Scientist: The target is an ATP synthase F1 complex delta/epsilon subunit N-terminal domain-containing protein from Bacteria candidate phyla: MAEQPRFKVKVFSPYQTFYKGTALSLSAQNATGPFDVLFNHGNFFTLISPGIVRVDTGYDTVEIEVTRGIMRVADNNVTLFANV

The starting design is a 93-residue minibinder: GEDEFEKYLDEIAKNGSPDPMKDLIEMLIELAMMIQNKAEGATDEKEAKKLRKARKKVIKELKKLKKKAKKMSEEQLAQFLFDLAVEIMEAIQ

Folding the sequences together gives this model.
């Protein structure tokens, strides 16, 4: 059975790390609504709207409740800085 | 200070620190590059001026990092840089 491709995810506040590892998918929300990030997602920057950011690690789901944030998606890397 | 800040940057480059400061600085640099590209492609001069102003602010604050590091804790500096990134994104959206 072929393994699903993975991308790197870092989720921080200015004071701590909430997650650093790999993921099969990430779901989040911005001003236009909910969106998903998968392997080879196109490059973009976005503000993150209040809500839950979910990281599917393939082993479990990491949920981070965010009040505001900024996310960069590029080169199979996701970096999110957020307040909770 | 100054010498410690440069050693700090070198350590991050070598070791891949979990320290969010490096990633935040990189994010701001990448944001400035994105804004420049967007400004070069803008056909509306009012939009282009807004983008150039935002980029200028990012560059200005990044040039001040060593000086700010003398006056702020690492946590205070990280919070400042995060707030700057959010402010800039709000200004250009």
């Amino acid at each position: 059975m072929a393994e699903q491709p993975r991308f790197k995810v870092k989720v921080f506040s200015p004071y701590q790390t909430f997650y650093k590892g790999t993921a099969l998918s990430l779901s989040a929300q911005n001003a236009t609504g909910p969106f998903d990030v998968l392997f080879n997602h196109g490059n973009f920057f976005t503000l993150i709207s209040p809500g839950i950011v979910r990281v599917d690690t393939g082993y479990d789901t990491v949920e981070i409740e965010v009040t505001r944030g900024i996310m960069r998606v590029a080169d199979n890397n996701v970096t999110l800085f957020a307040n909770v | 200070g100054e010498d410690e800040f440069e050693k700090y940057l070198d350590e991050i480059a070598k070791n891949g620190s979990p320290d969010p400061m490096k990633d935040l600085i990189e994010m701001l640099i990448e944001l400035a590059m994105m804004i420049q590209n967007k400004a070069e492609g803008a056909t509306d001069e009012k939009e282009a001026k807004k983008l150039r102003k935002a980029r200028k602010k990012v560059i200005k604050e990044l040039k001040k990092l060593k000086k700010k590091a003398k006056k702020m804790s690492e946590e205070q500096l990280a919070q400042f840089l995060f707030d700057l990134a959010v402010e800039i994104m709000e200004a250009i959206q």

Where do they meet?

Colleague: Binder helices 2 and 4 cover a hydrophobic patch on the target's strands, around Phe45, Ile70 and Phe81. Binder Asp23, Glu30 and Asp83 form salt bridges with target Lys10, Arg72 and Arg68, respectively. All structures and effects of replacements here are computed, not measured.

Scientist: What does p.Asp23Lys + p.Met27Ile + p.Gln93Arg in the binder do to complex formation?

Colleague: It is predicted to be disfavoured. No reliable pose emerges, but Lys23 plausibly repels target Lys10, and Ile27 may fit the patch less well than flexible methionine. The start remains the working design.

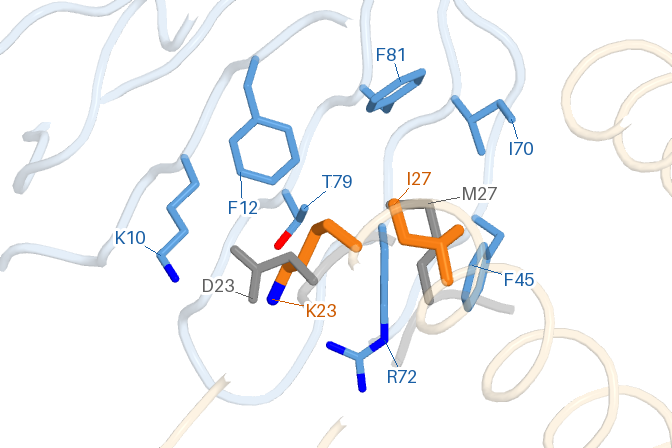
Binder p.Met27Ile + p.Asp23Lys near target Lys10, Phe45, Ile70 and Phe81, with old side chains gray, new ones orange and target residues blue. In every panel, a dashed line is a polar contact in that particular model; the text goes by what most predictions agree on, which may be fewer bonds.

Scientist: If built, would p.Asp23Met + p.Leu31Phe + p.Gln79Met + p.Met89Leu beat the working design?

Colleague: Probably not; predicted binding falls short. Its placement is uncertain. Met23 cannot keep the salt bridge to target Lys10, though any of these four interface replacements could be responsible.

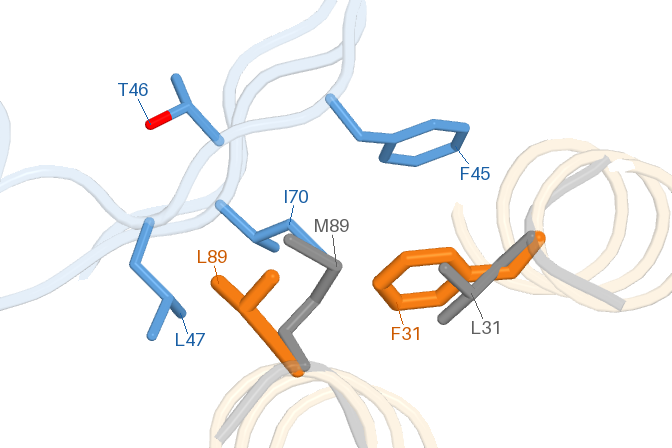
Binder p.Met89Leu + p.Leu31Phe, overlaid on the earlier pose, near target Phe45 and Leu47.

Scientist: Does the binder attach better after p.Leu24Pro + p.Leu31Tyr + p.Phe82Trp?

Colleague: No, it is predicted to attach about as before, so the working design stays. The pose shifts: position 24 moves from target Phe81 to Leu47, Tyr31 hydrogen-bonds to target Asn83 and the Ala82 backbone, and Trp82 reaches target Phe45. The new contacts may simply offset those lost.

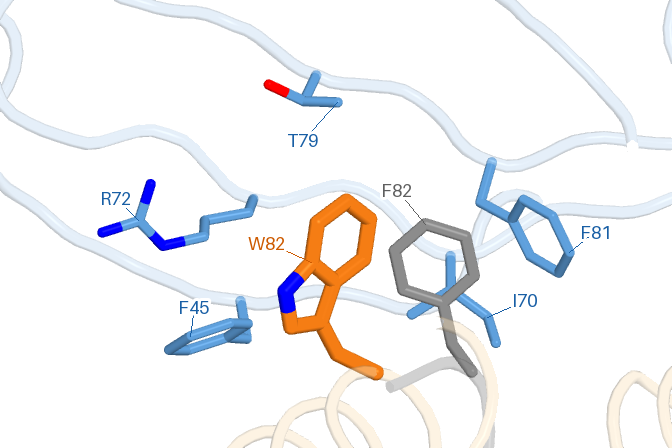
Binder p.Phe82Trp, with the old binder overlaid on the new pose, near target Phe45, Ile70 and Phe81.

Scientist: Would p.Gly1Ser + p.Pro20Ala + p.Val86Ile raise or lower binding?

Colleague: Raise it, the prediction says, and all three carry forward. Val86 only grazes the target, whereas the longer Ile86 rests against target Leu47, Gly69 and Ile70. Ala20 keeps target Phe12 and adds Phe81, while binder Asp19 gains a salt bridge to target Lys20. Ser1 makes no lasting contact. Fuller packing probably helps, though no replacement is isolated.

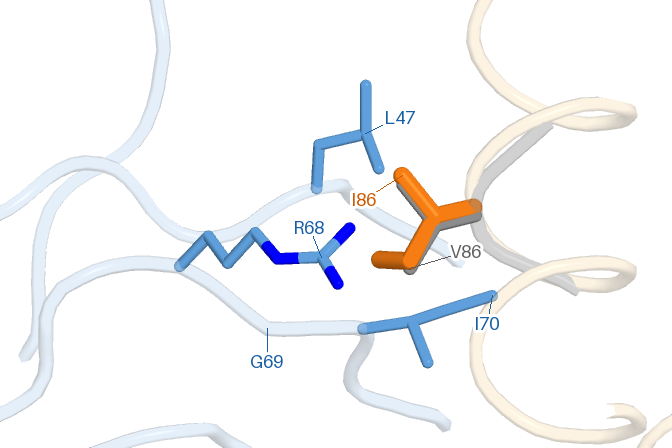
Binder p.Val86Ile near target Leu47, Arg68, Gly69 and Ile70.

Scientist: How does p.Leu31Ile affect complex formation?

Colleague: It is predicted to be disfavoured. Both side chains touch target Phe45, but binder Met89 loses target Thr46. Branching nearer the backbone may disturb the helix or neighbouring packing.

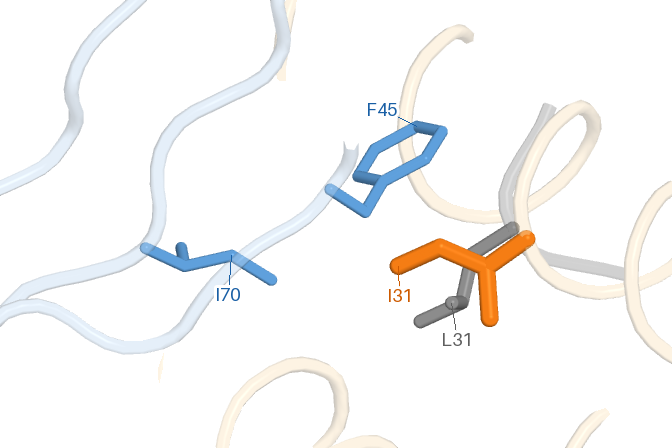
Binder p.Leu31Ile near target Phe45 and Ile70.

Scientist: Would a p.Leu24Gly + p.Leu31Phe + p.Glu75Ile variant outdo the working design?

Colleague: No, it is expected to fall far short. With no dependable pose, the cause is unclear. Glycine removes the side chain that meets target Phe81 and may loosen helix 2, while the other replacements alter residues touching target Phe45 and Tyr15.

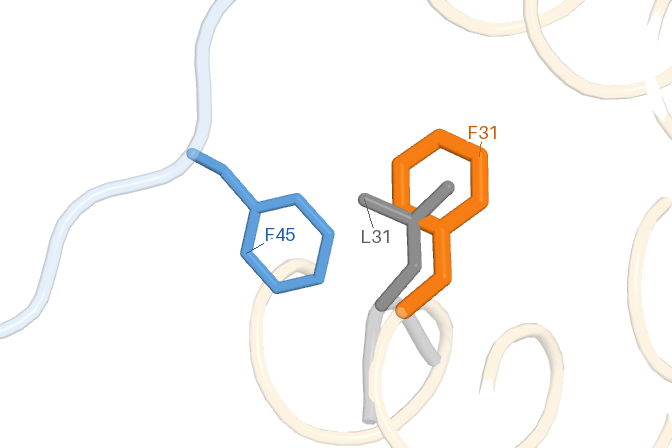
Binder p.Leu31Phe, overlaid on the earlier pose, near target Phe45.

Scientist: After p.Met21Phe + p.Ala32Leu + p.Gln76Glu, is attachment better?

Colleague: Yes, modelled attachment improves, and this becomes the working design. None of these positions steadily touches the target, before or after. Binder Gln79 switches its hydrogen bond from target Tyr15 to Asn83, and binder Ala85 loses target Ile70. The benefit may be indirect, perhaps through the binder's own packing.

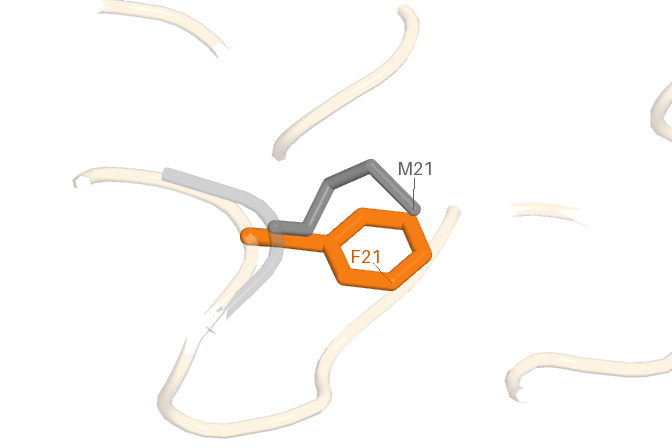
Binder p.Met21Phe, with no target residue close enough to draw.

Scientist: Should p.Asp23Tyr + p.Ala85Ser + p.Gln93Ser strengthen or weaken binding?

Colleague: Weaken it, by prediction. Tyr23 lies against target Lys10, Phe12 and Phe81 but gives up the salt bridge. Ser93 only brushes target Leu47, which the longer glutamine reaches, and position 85 still just skims target Ile70. The missing charge pair is a plausible contributor.

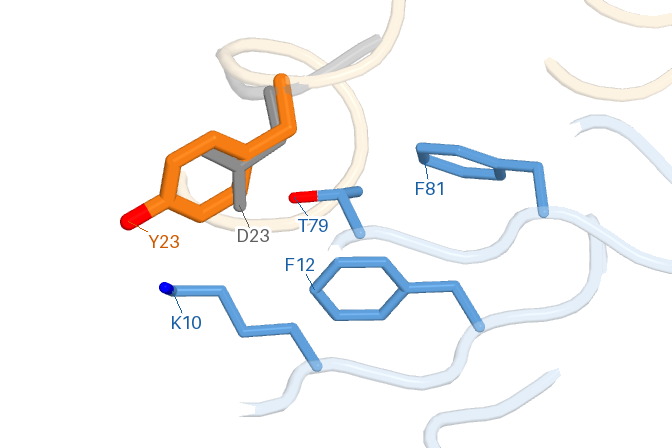
Binder p.Asp23Tyr near target Lys10, Phe12 and Phe81.

Scientist: What is the forecast for p.Met89Gln?

Colleague: Complex formation is predicted to be strongly disfavoured. Met89 spans target Phe45, Thr46, Leu47 and Ile70. Gln89 retains only target Leu47, which binder Gln93 now loses. A polar amide seems poorly suited to this largely hydrophobic spot.

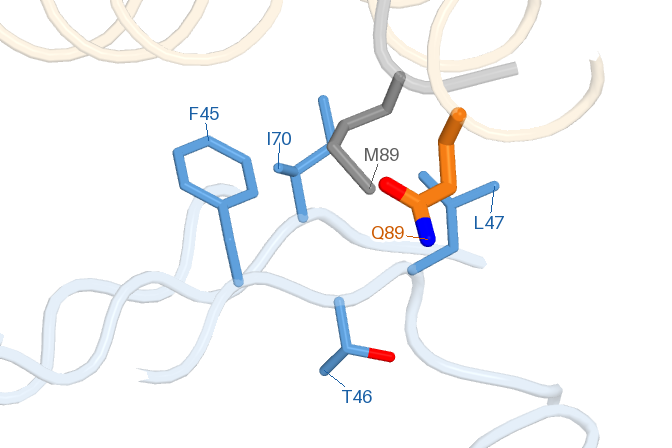
Binder p.Met89Gln near target Phe45, Thr46, Leu47 and Ile70.

Scientist: Assuming p.Met34Gln were built, would it beat the working design?

Colleague: Most likely, yes; predicted binding improves, and it is kept. Gln34 touches target Phe45 as methionine does, while binder Ile86 loses target Leu47. These contacts don't explain the gain.

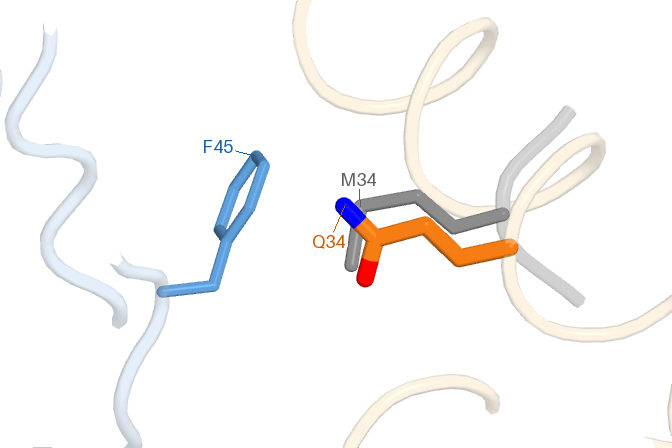
Binder p.Met34Gln near target Phe45.

Scientist: Does p.Asp19Glu + p.Ala54Val + p.Ala78Met + p.Phe82Leu attach better?

Colleague: Yes, it is predicted to, and all four join the working design. The longer Glu19 pairs with target Lys10 as well as Lys20. Met78 keeps target Pro14 and extends to Phe81. The smaller Leu82 leaves target Gly69, Ile70 and Asn83, keeps Phe81 and Ala82, and adds Pro14. Val54 stays off the interface.

Elsewhere, binder Ala85 and Ile86 regain target Ile70 and Leu47, while binder Ala20 and Asp23 lose target Phe81 and Phe12, respectively. Added charge pairing and a closer fit of helix 4 may both contribute.

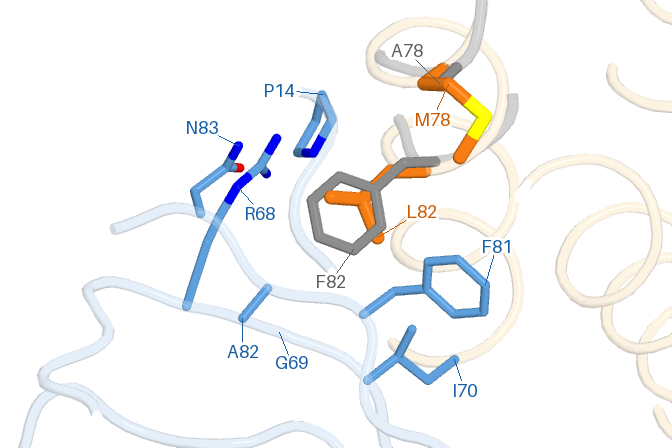
Binder p.Phe82Leu + p.Ala78Met near target Pro14, Ile70, Phe81 and Ala82.

Scientist: Which way would p.Gln36His + p.Ile59Val + p.Met89Gln move binding?

Colleague: Sharply down, according to the prediction. No trustworthy pose results. Positions 36 and 59 have no stable target contacts in the working design, so Gln89 is the likeliest cause, given its effect alone.

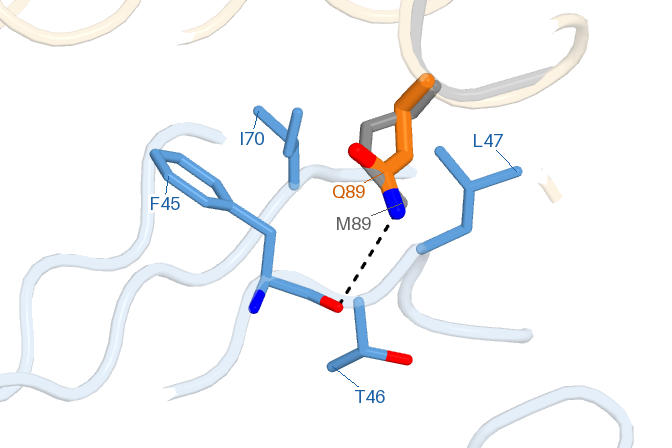
Binder p.Met89Gln beside target Phe45, Leu47 and Ile70.

Scientist: What does p.Glu19Ala + p.Glu30Trp + p.Leu82Ile + p.Glu90Arg mean for complex formation?

Colleague: It is predicted to be heavily disfavoured. The binder cannot be placed reliably. Removing the acids that pair with target Lys10, Lys20 and Arg72 may be costly, but reshaping position 82 beside target Phe81 or reversing the charge at 90 could also matter.

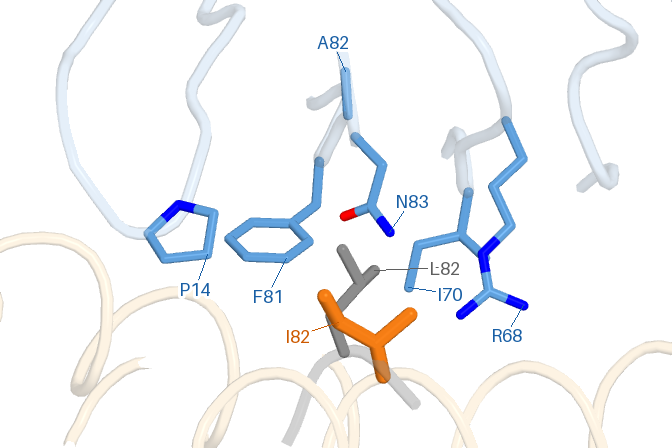
Binder p.Leu82Ile near target Pro14, Phe81 and Ala82.

Scientist: Would p.Met89Gln alone beat the present working design?

Colleague: No, its computed binding falls far short. This time Gln89 retains target Phe45, Leu47 and Ile70 but loses Thr46, while binder Leu82 and Ala85 lose target Ala82 and Ile70. Reaching the patch is apparently not enough, perhaps because burying an amide costs its hydrogen bonds to water.

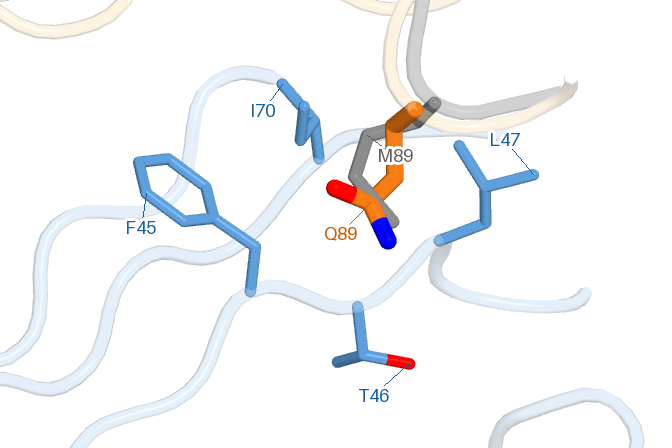
Binder p.Met89Gln with target Phe45, Thr46, Leu47 and Ile70.

Scientist: Is attachment better with p.Leu31Pro?

Colleague: No, it is predicted to be far poorer. Leu31 leans on target Phe45, whereas the variant has no convincing pose. Proline lacks a backbone amide hydrogen and probably disrupts helix 2.

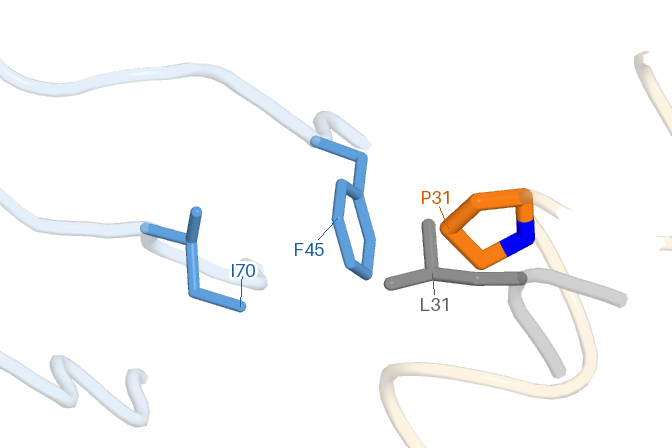
Binder p.Leu31Pro near target Phe45 and Ile70.

Scientist: Would p.Ala20Thr + p.Met27Leu + p.Glu30Asn + p.Ala85Ser raise or lower binding?

Colleague: It is expected to lower it greatly. Leu27 loses target Ile70 and Thr79 while gaining Arg72, and Asn30 trades the salt bridge with that arginine for a hydrogen bond. Thr20 and Ser85 still meet target Phe12 and Ile70, and binder Glu19 lies less snugly against target Lys20. Poorer central packing and the lost charge may share responsibility.

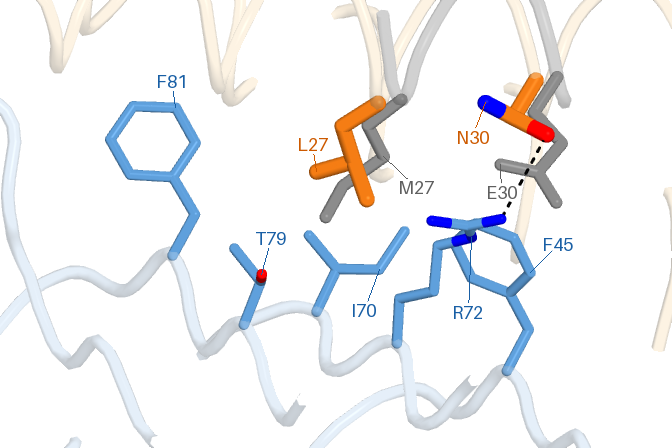
Binder p.Met27Leu + p.Glu30Asn near target Phe45, Ile70, Arg72 and Thr79.

Scientist: Which design is best overall?

Colleague: The working design completed by p.Asp19Glu + p.Ala54Val + p.Ala78Met + p.Phe82Leu, which has a confidently modelled interface and is predicted to bind far better than the start: SEDEFEKYLDEIAKNGSPEAFKDLIEMLIELLMQIQNKAEGATDEKEAKKLRKVRKKVIKELKKLKKKAKKMSEEELMQFLLDLAIEIMEAIQ

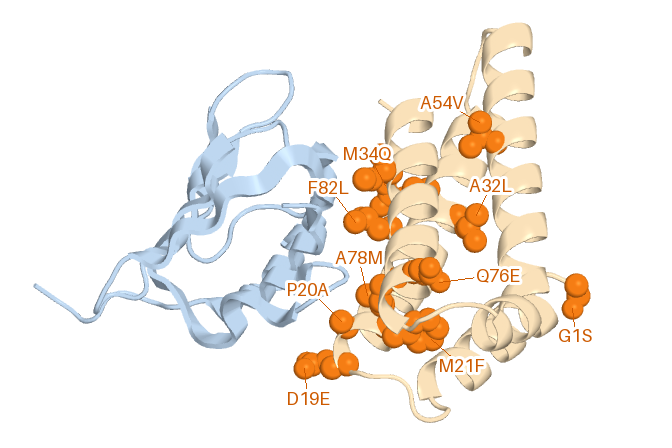
The final complex, with the target pale blue, the binder pale orange and side chains that differ from the start as orange spheres.

Scientist: What does this target want from a binder?

Colleague: The predictions favour a hydrophobic centre with an acidic rim. Binder Met27 and Met89 supply flexible nonpolar chains over target Phe45 and Ile70, supported by binder Leu31 and Ile86. Binder Leu24, Met78 and Leu82 cover target Phe81, and glutamine is preferred to methionine at 34. Around them, binder Glu19, Asp23, Glu30 and Asp83 pair with the target's lysines and arginines.

Single replacements argue against glutamine at binder position 89 and isoleucine or proline at 31. Combined ones suggest, less directly, keeping Met27 and the acids at 19, 23 and 30.